Reading the interface of an antibody designed against CyaY

The starting design is an antibody Fv that uses its three heavy-chain CDR loops to grip an acidic loop and the neighbouring strands of the bacterial iron donor protein CyaY. All structures and binding effects described here come from computation, not laboratory measurement.

Target: MEAESQYFARAKEAFTRIEAAFDQIDVDVVDCERTTSDVITMLFLNGVKCVVNTQRPTQQIWVASNAQAWHFAWDESASKWLDPRREGSELFDTLTRIVVTNASLELEF

Starting design: VH: EVKLDETGGGLVQPGRPMKLSCVASGFVFKFYYHNWVRQSPEKGLEWVAQIKRQINGGETYYSDSVKGRFTISRDDSKSSVYLQMNNLRAEDMGIYYCTSGRRSKYYWGQGTLVTVSA VL: DVVMTQTPLSLPVSLGDQASISCRSSQSLLDSSGNNYLHWYLQKPGQSPKLLIYKASNRYSGVPDRFSGSGSGTDFTLKISRVEAEDLGVYFCSQDLQLPYTFGGGTKLEIK

Predicted complex (target, then binder):
Amino acid sequence: MEAESQYFARAKEAFTRIEAAFDQIDVDVVDCERTTSDVITMLFLNGVKCVVNTQRPTQQIWVASNAQAWHFAWDESASKWLDPRREGSELFDTLTRIVVTNASLELEF
Amino acid sequence: EVKLDETGGGLVQPGRPMKLSCVASGFVFKFYYHNWVRQSPEKGLEWVAQIKRQINGGETYYSDSVKGRFTISRDDSKSSVYLQMNNLRAEDMGIYYCTSGRRSKYYWGQGTLVTVSA
Amino acid sequence: DVVMTQTPLSLPVSLGDQASISCRSSQSLLDSSGNNYLHWYLQKPGQSPKLLIYKASNRYSGVPDRFSGSGSGTDFTLKISRVEAEDLGVYFCSQDLQLPYTFGGGTKLEIK
Repeated sequence: MEAESQYFARAKEAFTRIEAAFDQIDVDVVDCERTTSDVITMLFLNGVKCVVNTQRPTQQIWVASNAQAWHFAWDESASKWLDPRREGSELFDTLTRIVVTNASLELEF
Repeated sequence: EVKLDETGGGLVQPGRPMKLSCVASGFVFKFYYHNWVRQSPEKGLEWVAQIKRQINGGETYYSDSVKGRFTISRDDSKSSVYLQMNNLRAEDMGIYYCTSGRRSKYYWGQGTLVTVSA
Repeated sequence: DVVMTQTPLSLPVSLGDQASISCRSSQSLLDSSGNNYLHWYLQKPGQSPKLLIYKASNRYSGVPDRFSGSGSGTDFTLKISRVEAEDLGVYFCSQDLQLPYTFGGGTKLEIK
């Protein structure tokens, strides 16, 4: 119960942070939409889509783009969302790289 | 330069159909929701219909006053949005604006006048 | 439906006066991210509405700094610090937090 409640609070914070990063970005460059309470979708001019969703059974945040997928879990010691199977990728660094690759835009989350 | 150019308005008899068109330029049309908003002296500004993006399934929404009579559609390849209006009534009279919106972007056309008169 | 109520309906002014227009919504326009989905438009005779202020307080591109918006939740205000002739017309508030999108009835800013 306490761990699940912390997961929801952290995931909500992460999603809010992702949305806020796009508030100042020209929608004609890249668009970010909260398609459901659990899903954020990024749309790029090149036709690429990046989907960010909660995954409650594993208490993760999943990212999928260009046939790649990341499964981020909260790391208590680092206080970060990490995917150890992807060389310890960090959620927001991964999103930054996706946006740079597909929009030539250096976005800080 | 952003432009939304509505056409298709004019005089129509009650009960008859009319189709409005709106051609857009100067922005990435497929990334936006599109709406029709009408304005009359009696009711002011009224939202009429919306179409969401194709990637979101192209869902459509209608004000209660037009449900079942009006159909909004979009063609992203032509940067165009349409309003098919069936069974027009006197209360549908007004200036119809095409609008496009997403986050901080809110674009309006010049409007096209629809007059419903026996 | 969210009801949008503007006051006053008519606002006679002299050039150079400060003007203040109120908009009240029947429901909060504040989302969970802290954004107020309340917008202000000016419509001059024979023209379409033009956006002035978005999300309660942000001036749209090209809008003079004599226009300012404030408020949150259900109560919002548009202020014009020194009215100029180009500012005359009808002001509308609108909400786009939820469908149906709704508009205030308008406030006509006119010369005394």

H: and L: mark the binder's heavy and light chains, each numbered sequentially; unprefixed residues belong to the target. In CDR-H1, H:V28, H:F31 and H:Y32 cover D28 and the hydrophobic patch around L45. In CDR-H2, H:R53 and H:N56 meet the strand bearing D31 and E33, while H:I55 rests on L43 and K49. In CDR-H3, H:R102, H:R103 and H:K105 surround V27 and pair with nearby aspartates. Each design is compared with the baseline, the best design so far.

How would H:R102Y + H:K105R change engagement with the target? Prediction: it weakens greatly, leaving no reliable pose. H:R102 has a salt bridge to D31 and a hydrogen bond to the C32 backbone, while H:K105 pairs with D26 and D28. Tyrosine removes one charge and arginine reshapes the other; either could be responsible.

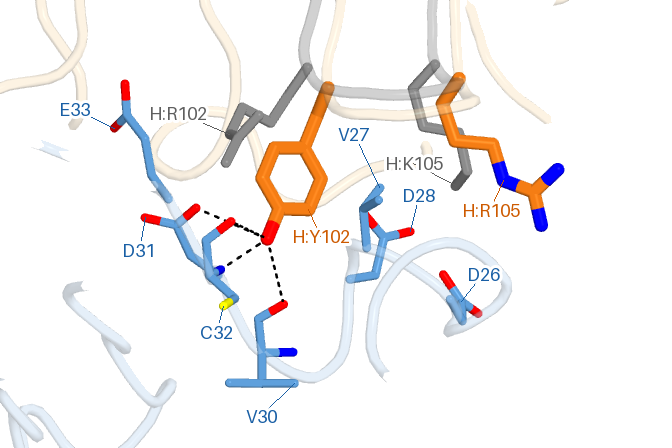
H:R102Y + H:K105R near target D26, D28 and D31, with old side chains gray, new ones orange and target residues blue. These views use one predicted model apiece and draw its polar contacts as dashes; a bond that most other predictions lack is treated as absent in the text.

What is the net effect of H:I55L on binding? Prediction: essentially none. Leucine keeps the contact with L43 but loses K49, and H:R53 stops packing against E33. Exchanging these similar hydrophobic side chains seems tolerated, and the baseline stays.

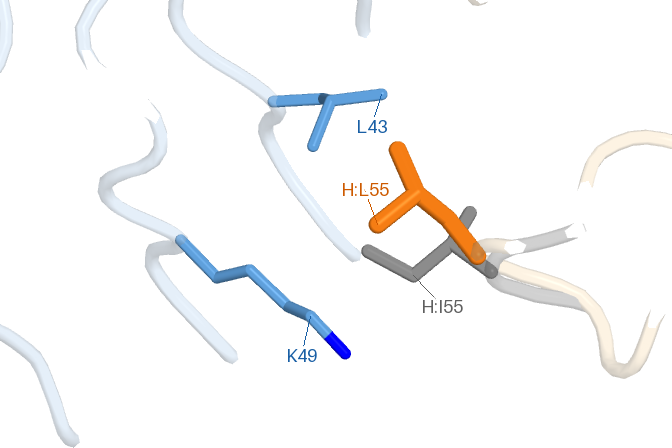
H:I55L beside target L43 and K49.

Would H:Y32W bind any differently? Prediction: yes, far more weakly, with no dependable pose. Tyrosine lies against V27 and D28 and hydrogen-bonds to D28. Tryptophan is bulkier and lacks the hydroxyl, so aromatic character alone appears insufficient.

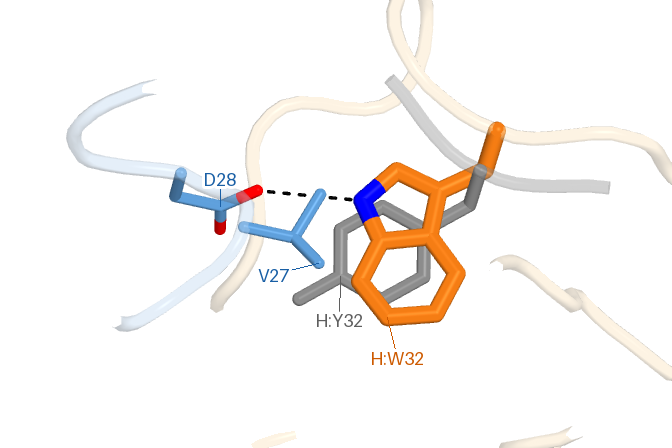
H:Y32W beside target V27 and D28.

Would H:V28G + H:Y107D bind better or worse? Prediction: far worse, and its placement is uncertain. H:V28 packs against D28 and L45 and bonds to D28 through its backbone. Glycine removes the side chain, while aspartate puts a negative charge where H:Y107, in CDR-H3, grazes D28. Both are plausible costs.

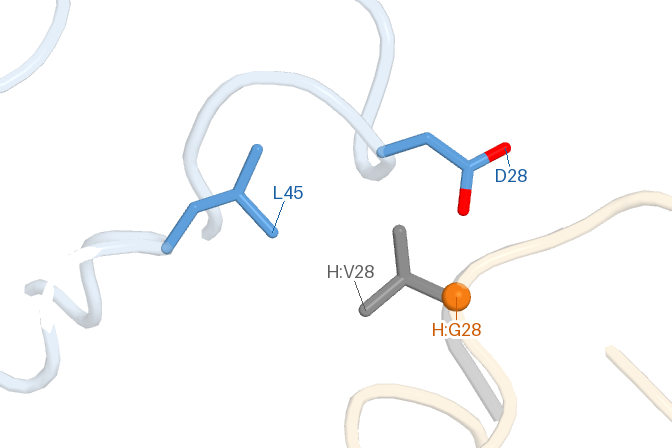
H:V28G near target D28 and L45, with the variant laid onto the earlier design's pose.

Does H:F31H + H:Y33F make the binder less effective? Prediction: yes, much less, with no settled pose. H:F31 covers L43, F44 and L45, a surface that polar histidine probably suits poorly. H:Y33 only brushes E33, but the loss of its hydroxyl may also matter.

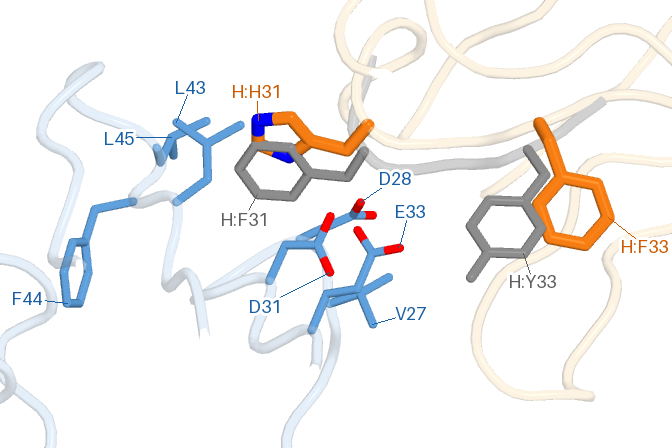
H:F31H + H:Y33F near target E33, L43, F44 and L45.

Does H:V28Q favour binding or disfavour it? Prediction: it strongly disfavours it, and no clear pose emerges. Glutamine could in principle keep the backbone bond to D28, which suggests that valine's compact, nonpolar fit against L45 matters.

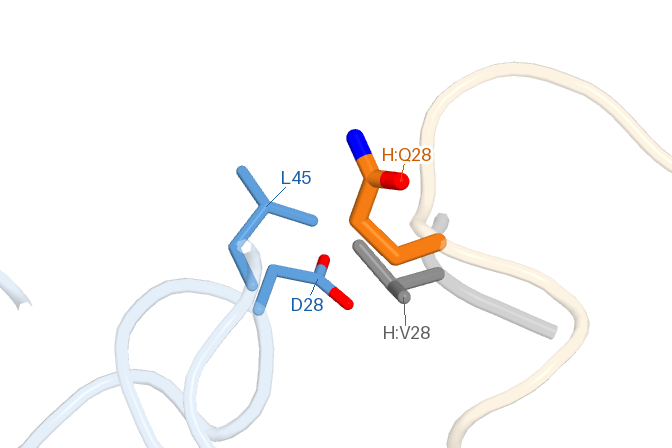
H:V28Q beside target D28 and L45.

How would H:R103S change engagement? Prediction: it weakens sharply, without a trustworthy pose. Arginine bonds to the backbone of F22, I25 and C32, packs on F22 and V27, and pairs with D31. Serine is uncharged and probably too short to span these partners.

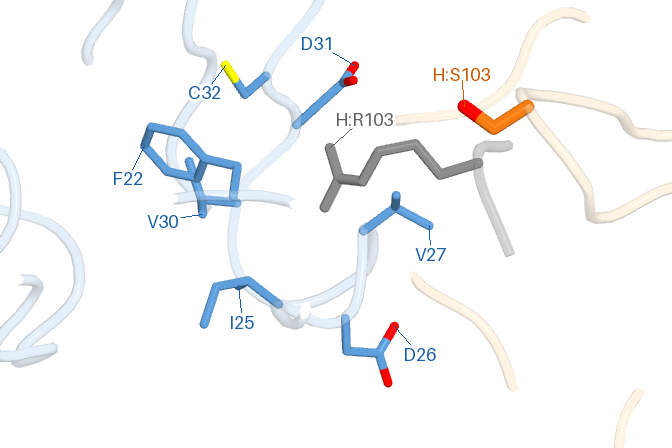
H:R103S among target F22, I25, V27, D31 and C32.

What is the net effect of H:R53K? Prediction: a gain in binding. Lysine keeps both salt bridges, to D31 and E33, though not the packing on E33, and H:F31 gains contact with V30 and D31. The slimmer cation may let the ring settle closer. This becomes the baseline.

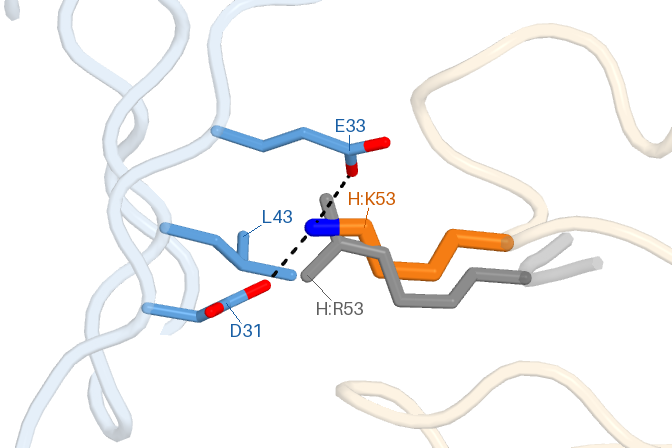
H:R53K near target D31, E33 and L43.

Would H:K53L + H:R102K bind any differently? Prediction: yes, far more weakly. Leucine forfeits both salt bridges and only skims D31 and L43. H:K102 pairs with D31 and E33 but lacks arginine's bond to C32, and H:F31 loses D28, V30 and F44. The missing charge at H:53 is a likely cause, though it is not tested alone.

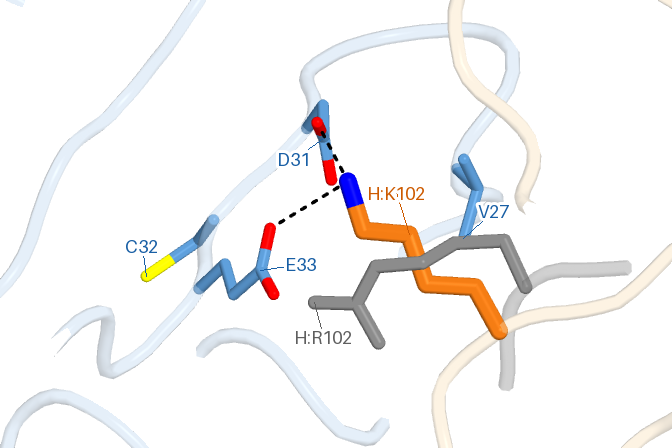
H:R102K near target V27, D31, C32 and E33.

Would H:I55V + H:R103K bind better or worse? Prediction: better. Valine still touches L43 and K49. Lysine stays against V27 and bonds to the F22 backbone, giving up arginine's links to I25, C32 and D31. These contacts do not explain the gain, and both substitutions enter the baseline together.

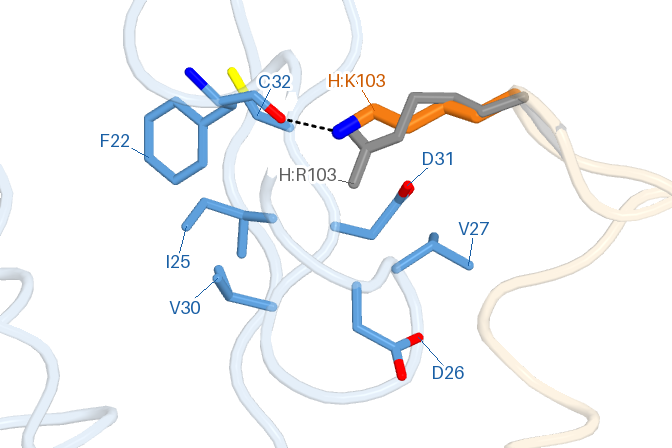
H:R103K among target F22, I25, V27, D31 and C32.

Does H:V28L + H:R102K make the binder less effective? Prediction: yes, much less, with no convincing pose. Leucine may crowd the spot against D28 and L45, while lysine may fail to reproduce arginine's bonds to both D31 and C32. Their effects cannot be separated.

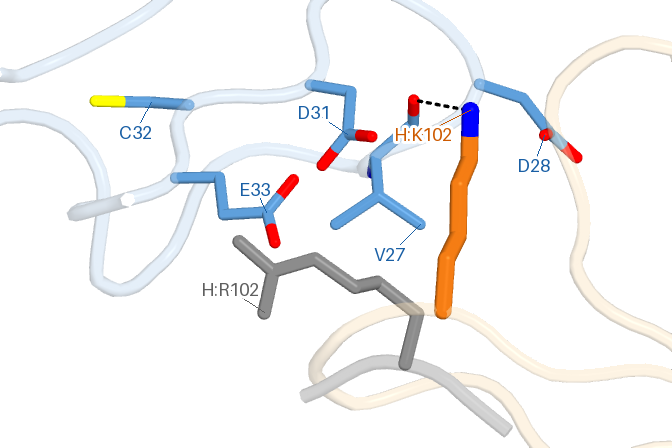
H:R102K beside target V27, D28, D31, C32 and E33.

Does H:Y32L + H:R102K favour binding or disfavour it? Prediction: it heavily disfavours it, leaving the pose unresolved. Leucine cannot replace tyrosine's hydrogen bond to D28. However, every design containing H:R102K has fared poorly, so lysine may share the blame.

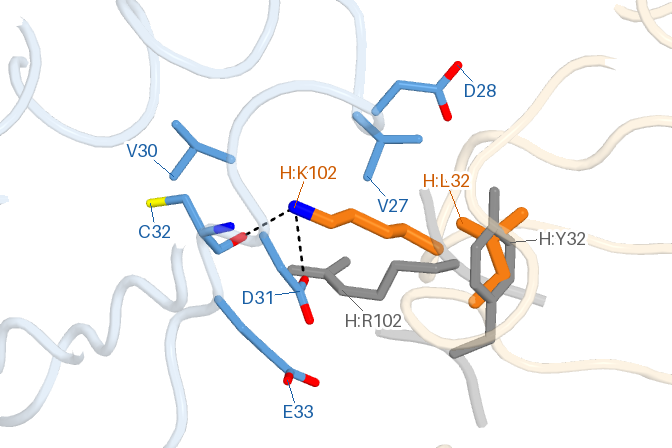
H:Y32L + H:R102K near target V27, D28 and D31.

How would H:R102N change engagement? Prediction: it strengthens it. Asparagine keeps the V27 contact and trades the D31 salt bridge for a hydrogen bond, releasing C32 and E33. H:K103 switches from the F22 backbone to that of C32, and H:K105 gains V27 as H:Y32 loses it. A short polar residue may leave its neighbours more room. H:N102 joins the baseline.

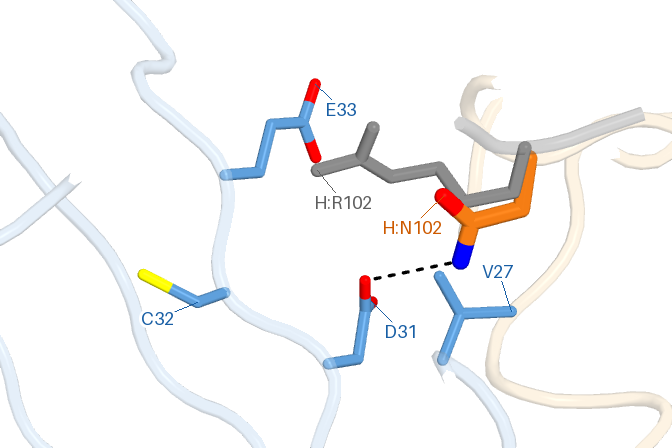
H:R102N near target V27, D31, C32 and E33.

What is the net effect of H:F31L + H:K53L? Prediction: a large loss in binding, with no reliable pose. The design removes both the ring lying across D28, V30, D31 and L43 to L45 and the charge pairing with D31 and E33. Either loss could be enough.

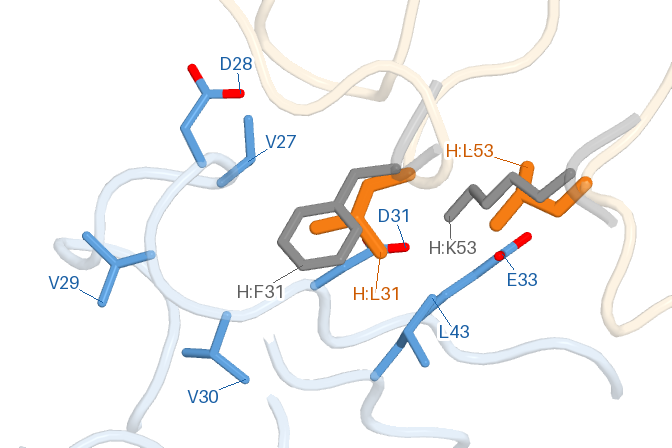
H:F31L + H:K53L near target V30, D31, E33 and L43, with the variant laid onto the earlier design's pose.

Would H:F31V + H:K53R bind any differently? Prediction: yes, far more weakly. Arginine preserves both salt bridges, but valine reaches only D31 and L43. H:V55 also loses L43, and H:N56 its bond to E33. The smaller footprint at H:31 probably hurts, although arginine was already the less favoured cation at H:53.

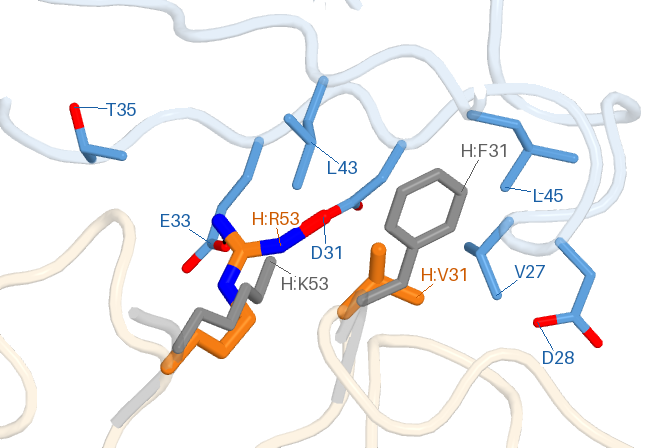
H:F31V + H:K53R near target D31, E33, L43 and L45.

Would H:N102M bind better or worse? Prediction: far worse. Methionine packs against V27 and E33 but loses the hydrogen bond to D31. Nonpolar contact seems a poor replacement for a donor beside this carboxylate.

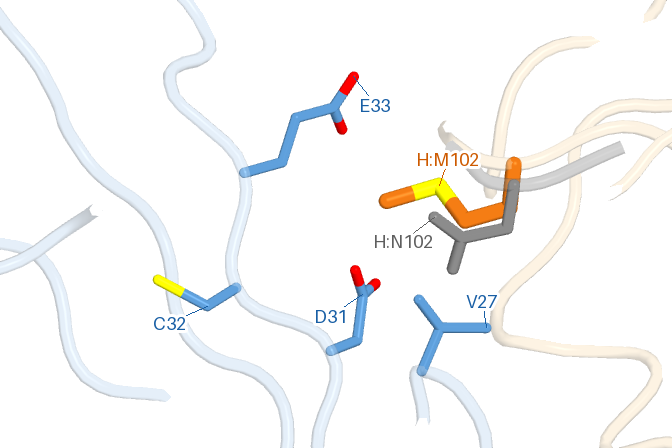
H:N102M near target V27, D31 and E33.

Does H:V55L + H:G58Y make the binder less effective? Prediction: no, more effective. Leucine gives up packing and a backbone bond with K49 to lie across D31, E33, T41 and L43. H:Q54 gains L43, H:Y32 regains V27, and H:K103 forms a salt bridge with helix residue D23. H:58 makes no steady target contact before or after, but tyrosine could influence CDR-H2's shape. Leucine was neutral in an earlier setting, so the credit stays with the pair, and both are kept.

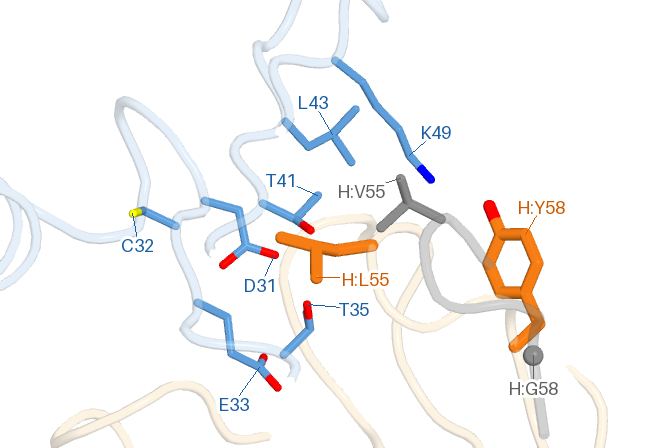
H:V55L + H:G58Y with target D31, E33, T41, L43 and K49.

This design is the best overall. It carries H:R53K + H:I55L + H:G58Y + H:R102N + H:R103K and is predicted to bind far better than the start, with a confidently modelled interface.

Final design: VH: EVKLDETGGGLVQPGRPMKLSCVASGFVFKFYYHNWVRQSPEKGLEWVAQIKKQLNGYETYYSDSVKGRFTISRDDSKSSVYLQMNNLRAEDMGIYYCTSGNKSKYYWGQGTLVTVSA VL: DVVMTQTPLSLPVSLGDQASISCRSSQSLLDSSGNNYLHWYLQKPGQSPKLLIYKASNRYSGVPDRFSGSGSGTDFTLKISRVEAEDLGVYFCSQDLQLPYTFGGGTKLEIK

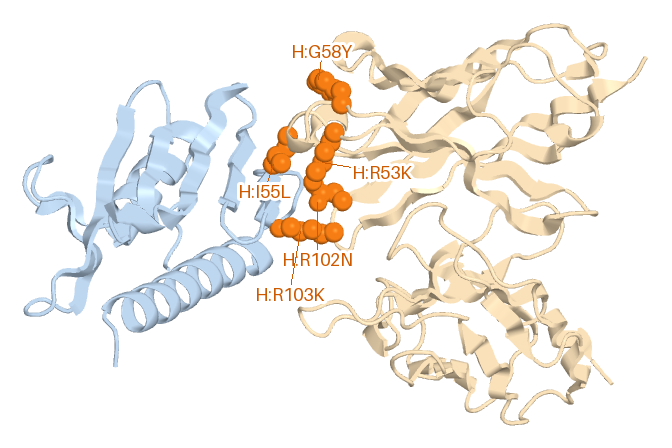
The whole final complex, with the target pale blue, the binder pale orange and side chains that differ from the start as orange spheres.

Against CyaY, the predictions favour keeping the CDR-H1 core: compact valine at H:28 against D28 and L45, phenylalanine at H:31 across the patch from L43 to L45, and tyrosine at H:32 bonding to D28. Every design altering these fares much worse, though many carry a second substitution. At H:55, an aliphatic side chain on L43 has some freedom of shape.

For the acidic surface, they favour lysine at H:53 for D31 and E33, and long cations at H:103 and H:105, where the best design's lysines flank V27 and reach D23, D26 and D28. Charge is not needed everywhere: at H:102, asparagine bonding to D31 is preferred to arginine. The predictions argue against methionine there, serine at H:103, glutamine at H:28, tryptophan at H:32 and, less certainly, leucine at H:53 or lysine at H:102.